# Substitutions in an antibody Fv against an NLRP1b-like protein

The binder covers a patch of strands and loops where exposed aromatic and aliphatic side chains lie beside an acidic C-terminal tail, with a helix at one edge. This surface belongs to NACHT, LRR and PYD domains-containing protein 1b allele 4-like from Polypterus senegalus, and the sequence used may be a single domain of it.

Target: MPHCSLSDCGLTSGCSSSLSSVLSSPHSQLTELILSINKLGDSGARQLHEGLRTPNCKLKTLWLQFNEVSESEKKNLRSLQEELNRTGRQVIISTEED

Starting Fv: VH: QVQLQQSGAELVKPGASVKLSCTPSGFTHNAYTIQWVKQRPEQGLEWIGRILPAKDKIKYDPKFQGKATITADTSSNTAYLQLSSLTSEDTAVYYCASVYYHTSPILFIQYWGQGTTVTVSS VL: DIEMTQSPSSLGVSVGEKVTMSCKSSQNLYDSRLQRNRLAWYQQKPGQSPKLLIYWGSNRYSGVPDRFTGTGSGTDFTLTISSVKAEDLAVYYCQQNLNGLRTFGAGTKLELK

Predicted structure:
């Protein structure tokens, strides 16, 4: 399953540890994850941040718009994207609403 | 079924103002924009601006700053376009349109209203 | 200010013909954060509102027939209709959405000969 959408599923930060574990799994085939329109918050975003850092993560695109994420945490996610791309991973982490 | 219902045609005099409305229906959440697009008779499309009503975030094309005012009333689920100091250059069809965020984030306009004709005549 | 230039302004065709039309932008439309070209194509049939055909330069929107193909990148984009049907008579507009603003091209009008 290279593409998964969980948009508008009522997800909260409690789900983010499970999602981060999926991203970290060497068995995951996931390359695109759509989490738009949930309630992950800054806590959820930080947990996904950690999952994205793992060497096993194959994700290329993460959509996080409309998740109650602060501007400061959005900046952290943009910095993560830049960092991962410098290491040779082509990753998009988008909170763009427009 | 998604619809963007626009207010009826307007015949107005130069120098007046007009306020057009756009009411979406069939959206299951509030993650959407309302865009406004002008089309003069036999001419192309001009983007005026948009509002993200859930966050009250508004952006205009610079050409329409001072001419157009975009607002939204979340209690009535309606967006508005006000045009001031009308001239013959404002005679056009005005569309409301929407980017709606669902399972595949596209970021381009997916839904269009039927258009409202504004005629400015002396 | 990003200018969008479409050519030709109008095009006469017969049913079944392959047609191409061009859209050029004054700036590179590649958004490095999204790794996508911020370019869409819209179709407006006579007396109707526009509708989305192509997004991200080459992705067909839901319900758009396979005969419509978007290609190109950066500043140069092409819309191709592989075999024109009578129902394809319309004005076709490209649009950029880089930097939170939107600009339409002037359109290419497709007419029957």
């Amino acid at each position: 399953m290279p593409h998964c959408s969980l948009s508008d599923c009522g997800l909260t930060s409690g789900c983010s540890s499970s999602l981060s574990s999926v991203l970290s799994s060497p068995h995951s085939q996931l390359t695109e994850l759509i989490l738009s329109i949930n309630k992950l918050g800054d806590s959820g975003a930080r947990q996904l941040h950690e999952g994205l850092r793992t060497p096993n993560c194959k994700l290329k695109t993460l959509w996080l718009q409309f998740n109650e994420v602060s501007e400061s945490e959005k900046k952290n996610l943009r910095s993560l994207q830049e960092e991962l791309n410098r290491t040779g991973r082509q990753v998009i982490i988008s909170t763009e609403e427009d | 079924q998604v619809q963007l219902q626009q207010s009826g045609a307007e015949l107005v005099k130069p120098g007046a103002s007009v306020k057009l409305s756009c009411t979406p229906s069939g959206f299951t959440h509030n993650a959407y924009t309302i865009q406004w697009v002008k089309q003069r008779p036999e001419q192309g499309l001009e983007w005026i601006g948009r509002i993200l009503p859930a966050k009250d975030k508004i952006k205009y094309d610079p050409k329409f700053q001072g001419k157009a005012t975009i607002t939204a009333d979340t209690s009535s689920n309606t967006a508005y376009l006000q045009l001031s100091s009308l001239t013959s250059e404002d005679t056009a069809v005005y569309y409301c349109a929407s980017v709606y965020y669902h399972t595949s984030p596209i970021l381009f306009i997916q839904y269009w209203g039927q258009g409202t004709t504004v005629t400015v005549s002396s | 200010d990003i200018e969008m230039t479409q050519s030709p302004s109008s095009l006469g065709v017969s049913v079944g013909e392959k047609v191409t039309m061009s859209c050029k932008s004054s700036q590179n439309l590649y958004d490095s954060r999204l790794q996508r070209n911020r370019l869409a194509w819209y179709q407006q049939k006579p007396g109707q509102s526009p509708k989305l055909l192509i997004y991200w330069g080459s992705n067909r929107y839901s319900g758009v027939p396979d005969r419509f193909t978007g290609t190109g990148s950066g500043t140069d984009f092409t819309l191709t209709i592989s075999s024109v049907k009578a129902e394809d008579l319309a004005v076709y507009y490209c649009q950029q959405n880089l930097n939170g603003l939107r600009t339409f091209g002037a359109g290419t009008k497709l007419e029957l000969k």

All structures and binding changes here come from a computational model, with nothing measured. Binder residues carry HC (heavy chain) or LC (light chain), and residues without a prefix are the target's. Numbering is sequential along each chain and follows no antibody scheme. Each round is compared with the current lead, initially the starting Fv.

## Round 1: HC 105

The substitution is P to R at HC position 105, in CDR-H3, where proline rests against the target's I34 and W63. What it produces is essentially unaltered predicted binding, and the lead stays. Arginine keeps those contacts and adds a salt bridge to E32, while LC L34 leaves W63. The gains and losses may cancel.

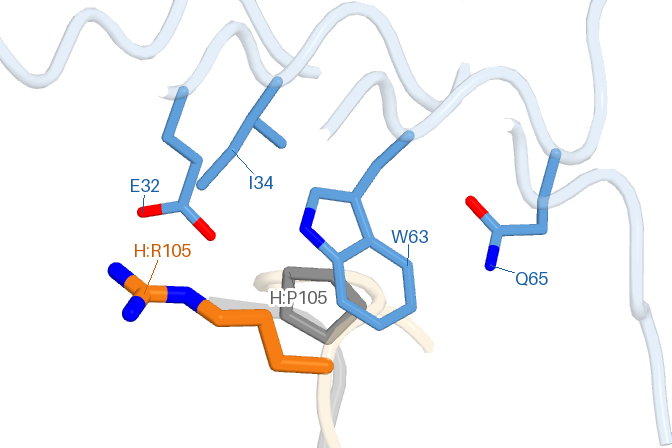
P to R at HC position 105, with the old side chain gray, the new one orange, and target residues E32, I34, W63 and Q65 blue. In every panel, a dashed line is a polar contact in that particular model; some don't hold up in repeat predictions, and the text doesn't count them.

## Round 2: HC 102

H to Y at HC position 102 replaces a CDR-H3 histidine that only grazes S7 and I37. Following this substitution, predicted binding is about the same, so it is not kept. Tyrosine makes equally faint contact with those residues, suggesting that the larger ring finds little extra surface to bury.

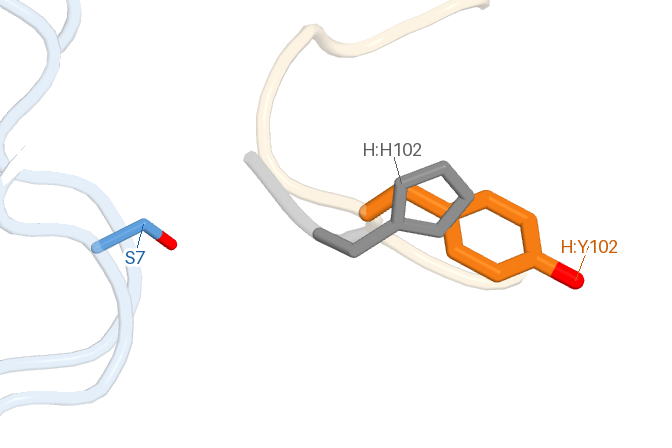
H to Y at HC position 102, beside target S7.

## Round 3: HC 52

L to R at HC position 52 changes a CDR-H2 leucine lying against F66 and E97. In silico, the variant's affinity is on par with the current lead, which stands. Arginine pairs with E97 and hydrogen-bonds to the D98 backbone, but gives up F66, and HC R50 loses its salt bridge to D98. This looks like an even trade.

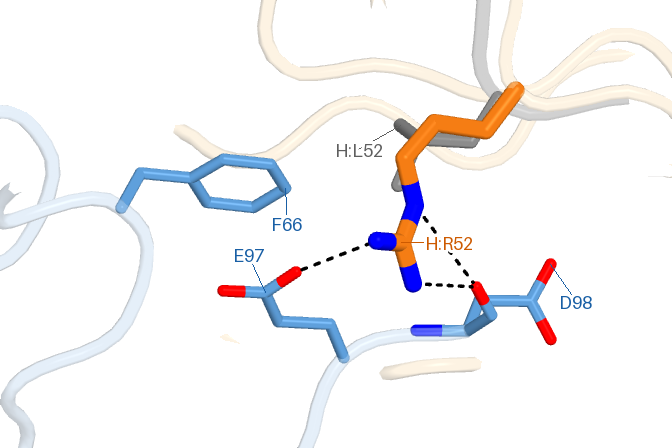
L to R at HC position 52, with target F66, E97 and D98.

## Round 4: HC 52, LC 32 and LC 34

This round combines L to N at HC position 52, S to T at LC position 32 and L to R at LC position 34. HC L52 touches F66 and E97; in CDR-L1, LC S32 skims Q81 and LC L34 leans on W63. If the binder undergoes these substitutions, its complex is predicted to form less readily, so none is kept.

LC R34 trades W63 for a hydrogen bond to S94 and a salt bridge to E96. HC N52 scarcely reaches the target, and LC T32 has no lasting contact. Lost hydrophobic packing is a plausible cause, though no substitution is isolated.

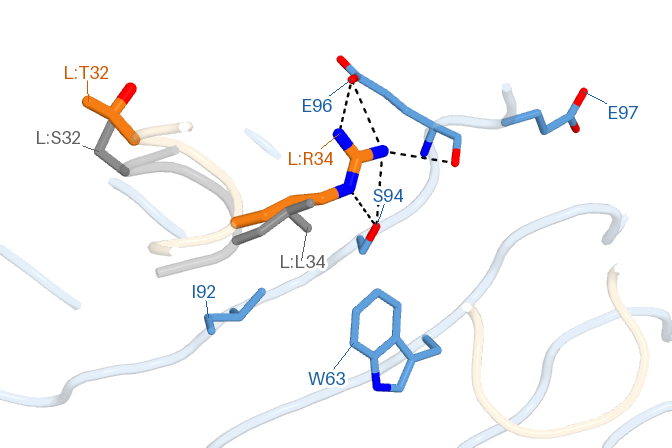
L to R at LC position 34 and S to T at LC position 32, with target W63, I92, S94, E96 and E97.

## Round 5: HC 101

Y to W at HC position 101 replaces a CDR-H3 tyrosine that contacts F66 and E97 and hydrogen-bonds to the E97 backbone. Where this substitution is made, predicted affinity climbs, and the variant becomes the current lead. Tryptophan loses the hydrogen bond but spreads across Q65 as well as F66 and E97. Its broader ring probably covers these loops more fully in this pose.

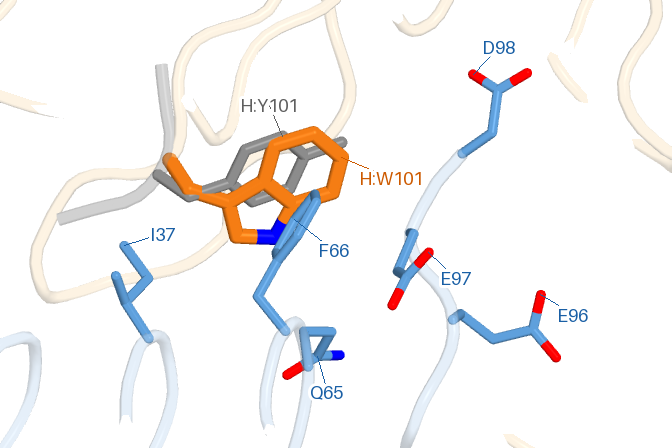
Y to W at HC position 101, among target residues including Q65, F66 and E97.

## Round 6: HC 31

A to L at HC position 31 enlarges a residue tucked against I37 and F66. This CDR-H1 substitution weakens modelled binding and is dropped. Leucine reaches no new partner, and HC K57 loses a salt bridge to E71 that appeared in round 5. The added bulk may nudge neighbouring loops out of place.

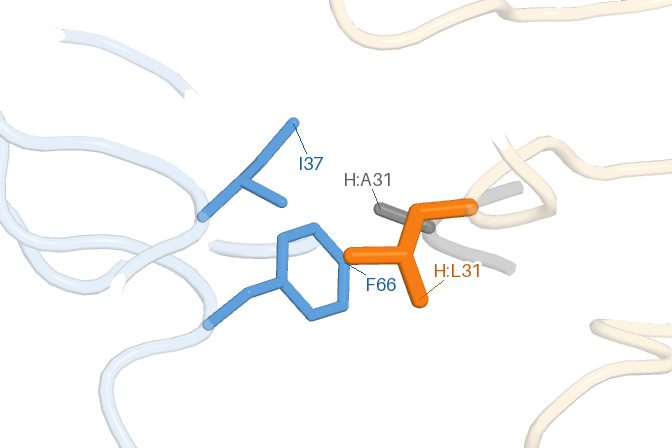
A to L at HC position 31, against target I37 and F66.

## Round 7: HC 52

L to W at HC position 52 replaces a leucine whose partner in the current lead is F66. What tryptophan produces is much the same computed binding, so leucine stays. The ring extends to E97 and D98, while the bridge from HC K57 to E71 disappears. The site seems to accept bulk without rewarding it.

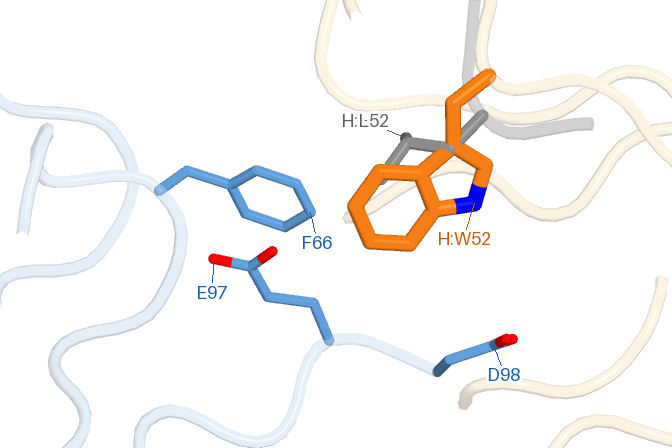
L to W at HC position 52, with target F66, E97 and D98.

## Round 8: LC 33

R to I at LC position 33 removes a CDR-L1 arginine that forms a salt bridge with E96, lies against the like-charged R78 and bonds to Q81 through its own backbone. Following the substitution, predicted binding is reduced, and the lead is unchanged. Only the backbone hydrogen bond survives. The E96 pairing and side-chain packing apparently outweigh any repulsion from R78.

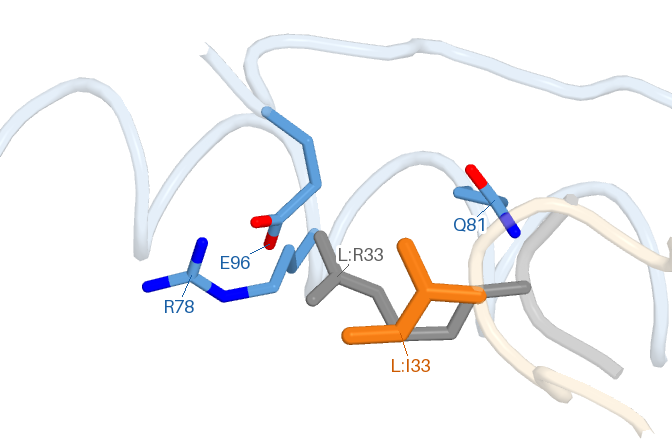
R to I at LC position 33, with target R78, Q81 and E96.

## Round 9: HC 52, LC 34 and LC 102

The substitutions are L to I at HC position 52, L to Q at LC position 34 and R to N at LC position 102. The leucines touch F66 and W63 respectively, and the CDR-L3 arginine pairs with D98. In silico, affinity declines relative to the current lead, and the set is discarded.

HC I52 holds F66 and adds E97, LC Q34 exchanges W63 for a hydrogen bond to S94, and LC N102 has no stable partner. Either light-chain loss could contribute, but their effects cannot be separated.

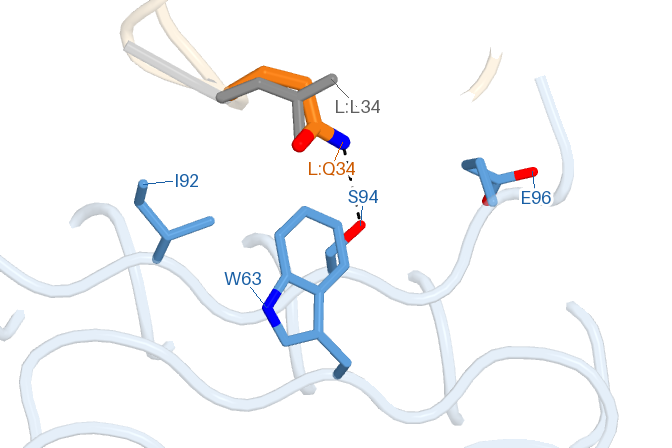
L to Q at LC position 34, with target W63, I92, S94 and E96.

## Round 10: HC 31, HC 105 and LC 34

A to E at HC position 31 comes with P to S at HC position 105 and L to D at LC position 34. The alanine sits against I37 and F66, while the proline and leucine both meet W63. If the binder undergoes all three, its complex is expected to form far less readily, and the lead stands.

The variant cannot be placed reliably on the target, so its contacts are unknown. Chemistry suggests that it sacrifices nonpolar packing while bringing negative charge toward an already acidic surface.

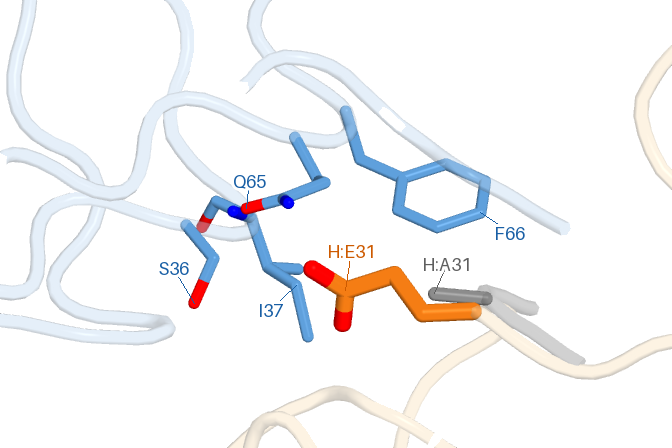
A to E at HC position 31, with the variant laid onto the earlier design's pose near target S36, I37, Q65 and F66.

## Round 11: LC 32

S to Y at LC position 32 changes a serine in glancing contact with Q81. Where this substitution is made, modelled affinity is roughly preserved, and it is not carried forward. Tyrosine also just brushes Q81, consistent with a position on the rim of the interface.

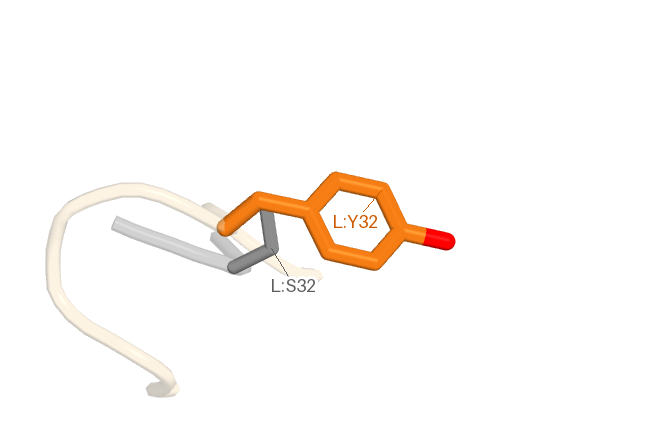
S to Y at LC position 32, with no target residue near enough to draw.

## Round 12: LC 35

Q to R at LC position 35 replaces a glutamine resting on I92. This CDR-L1 substitution strengthens predicted binding and joins the current lead.

Arginine hydrogen-bonds to N85 in the helix and to the V91 backbone, and the pose shifts. HC H29 and HC A31 release I37, which HC L52 and HC K55 take up, and HC K55 also bonds to the N38 backbone. The long side chain, rich in hydrogen-bond donors, may anchor this new seating, so the benefit need not be purely local.

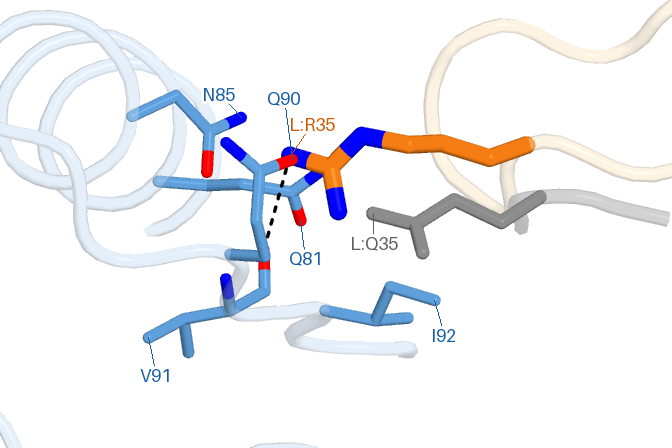
Q to R at LC position 35, with target Q81, N85, Q90, V91 and I92.

## Round 13: LC 33

R to Y at LC position 33 replaces the arginine that lies along R78, pairs with E96 and makes a backbone bond to Q81. What this produces is weaker predicted binding, so arginine stays. Tyrosine keeps R78 and Q81 and hydrogen-bonds to the I93 backbone, but loses E96. The pose shifts, handing I37 back to CDR-H1. As with isoleucine, the missing salt bridge is a likely cost.

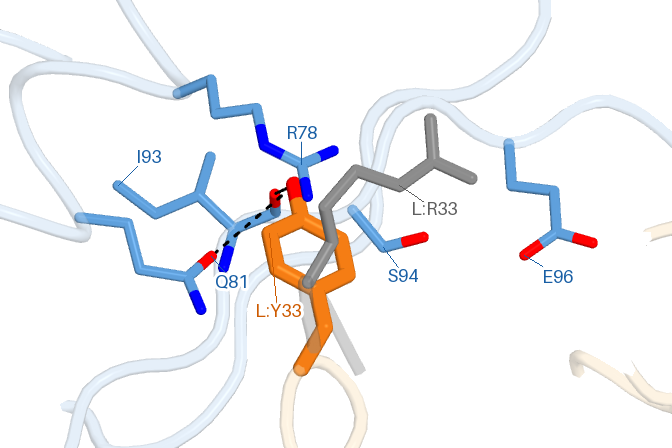
R to Y at LC position 33, with target R78, Q81, I93, S94 and E96.

## Round 14: HC 32, HC 52 and LC 38

This round makes Y to W at HC position 32, L to F at HC position 52 and R to W at LC position 38. HC Y32 grazes I37, HC L52 covers I37 and F66, and LC R38 forms a salt bridge with D98. Following these substitutions, computed binding is greatly reduced, and none is retained.

In a shifted pose, neither tryptophan holds a contact, and HC F52 keeps only F66. HC K55 also loses its salt bridge to E68. Lost charge pairing and added bulk may both contribute.

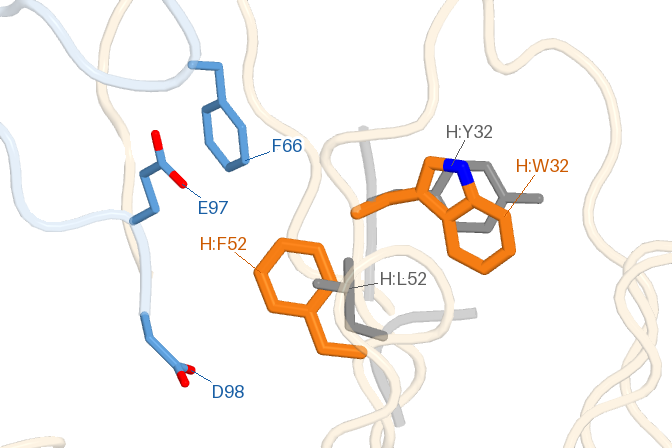
L to F at HC position 52 and Y to W at HC position 32, with the old binder laid onto the new pose near target F66, E97 and D98.

## Round 15: HC 30, HC 105 and LC 35

N to S at HC position 30 accompanies P to F at HC position 105 and R to T at LC position 35. The asparagine skims D8, the proline meets I34 and W63, and the arginine bonds to N85 and V91. In silico, affinity falls far below that of the current lead, which stays.

HC S30 gains a hydrogen bond to D8, but HC F105 retains only W63, and LC T35 hardly reaches I92. Losing the arginine's bonds is a likely factor given round 12, though the other substitutions may share the cost.

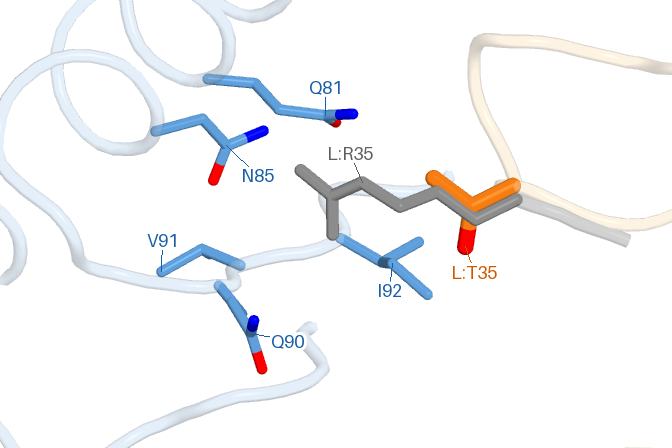
R to T at LC position 35, with target Q81, N85, Q90, V91 and I92.

## Round 16: HC 30

N to R at HC position 30 changes the CDR-H1 asparagine that lightly touches D8. If the binder undergoes this substitution, its complex is predicted to form less readily, so the lead is unchanged. Arginine finds no steady partner despite the nearby acid. CDR-H2 loses its hold on I37 and N38, which may account for the decline.

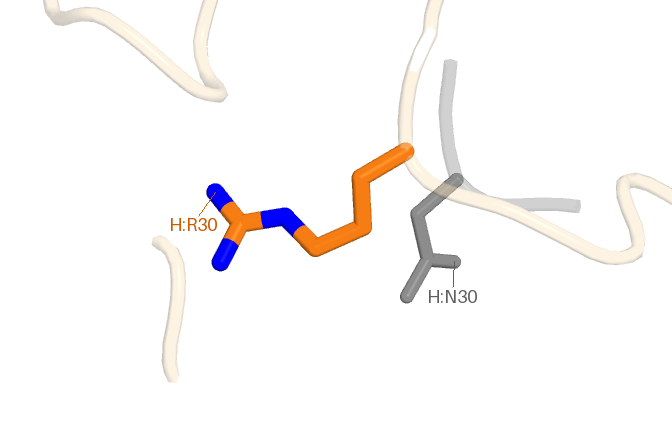
N to R at HC position 30, with the old binder laid onto the new pose and no target residue near enough to draw.

## Round 17: HC 30, HC 101 and HC 106

N to R at HC position 30 is combined with W to Y at HC position 101 and I to L at HC position 106. HC N30 grazes D8, HC W101 covers I37, Q65 and F66, and HC I106 has no settled contact. Where these substitutions are made, predicted affinity climbs, and all three enter the current lead.

HC L106 takes over I34 and W63 from HC P105, and HC L107 settles against E96 and D98. HC Y101 keeps the tryptophan's partners and restores the bond to the E97 backbone, while HC R30 bonds to D8 through its own backbone. A better seated CDR-H3 is a plausible explanation, but no single substitution earns the credit. Since earlier rounds disfavor HC R30 alone and prefer HC W101, context appears to matter.

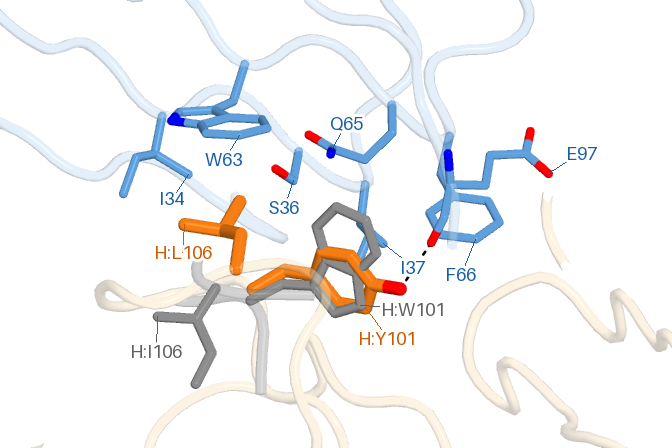
W to Y at HC position 101 and I to L at HC position 106, among target residues including I34, W63, Q65, F66 and E97.

## Round 18: LC 38

R to N at LC position 38 shortens a side chain that now hydrogen-bonds to the backbone of the terminal D98. This CDR-L1 substitution greatly weakens predicted binding and is rejected. Asparagine makes no lasting contact, HC R50 loses its salt bridge to E97, and HC L107 leaves E96. The arginine probably helps hold the acidic tail where other binder residues can meet it.

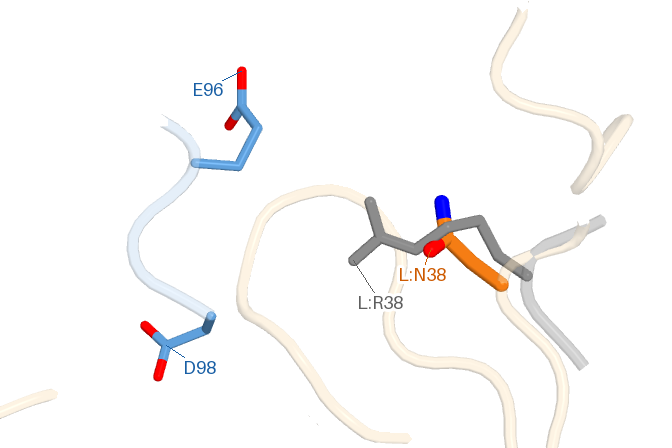
R to N at LC position 38, with target E96 and D98.

## The final design and what the target wants

The best design overall comes from round 17, with predicted binding far better than the start. It carries N to R at HC position 30, I to L at HC position 106 and Q to R at LC position 35, while HC position 101 is back to tyrosine.

Final Fv: VH: QVQLQQSGAELVKPGASVKLSCTPSGFTHRAYTIQWVKQRPEQGLEWIGRILPAKDKIKYDPKFQGKATITADTSSNTAYLQLSSLTSEDTAVYYCASVYYHTSPLLFIQYWGQGTTVTVSS VL: DIEMTQSPSSLGVSVGEKVTMSCKSSQNLYDSRLRRNRLAWYQQKPGQSPKLLIYWGSNRYSGVPDRFTGTGSGTDFTLTISSVKAEDLAVYYCQQNLNGLRTFGAGTKLELK

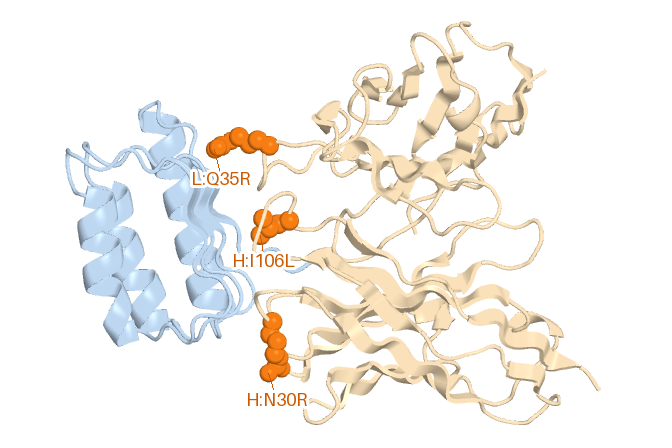
The whole final complex, with the target pale blue, the binder pale orange and side chains that differ from the start as orange spheres.

The predictions favor long, positively charged side chains around the tail from E96 to D98. Single substitutions support arginine at LC positions 33 and 38, and HC R50, HC K57 and HC K59 supply further salt bridges in the final model. Arginine is also favored at LC position 35, where it bonds to the V91 backbone. Placement matters, since arginine at HC position 52 or 105 adds a salt bridge without a predicted gain.

Over I34, I37, W63 and F66, the predictions favor nonpolar cover. The final design provides leucines at HC positions 52, 106 and 107 and LC position 34, with an aromatic ring at HC position 101, where the choice of tyrosine or tryptophan seems to depend on its neighbours. HC positions 52 and 102 and LC position 32 tolerate the single substitutions tried without benefiting.

The predictions argue against removing the CDR-L1 arginines or adding bulk at HC position 31. Less certainly, because the evidence comes only from combined substitutions, they also argue against polar or acidic residues in place of those that cover W63.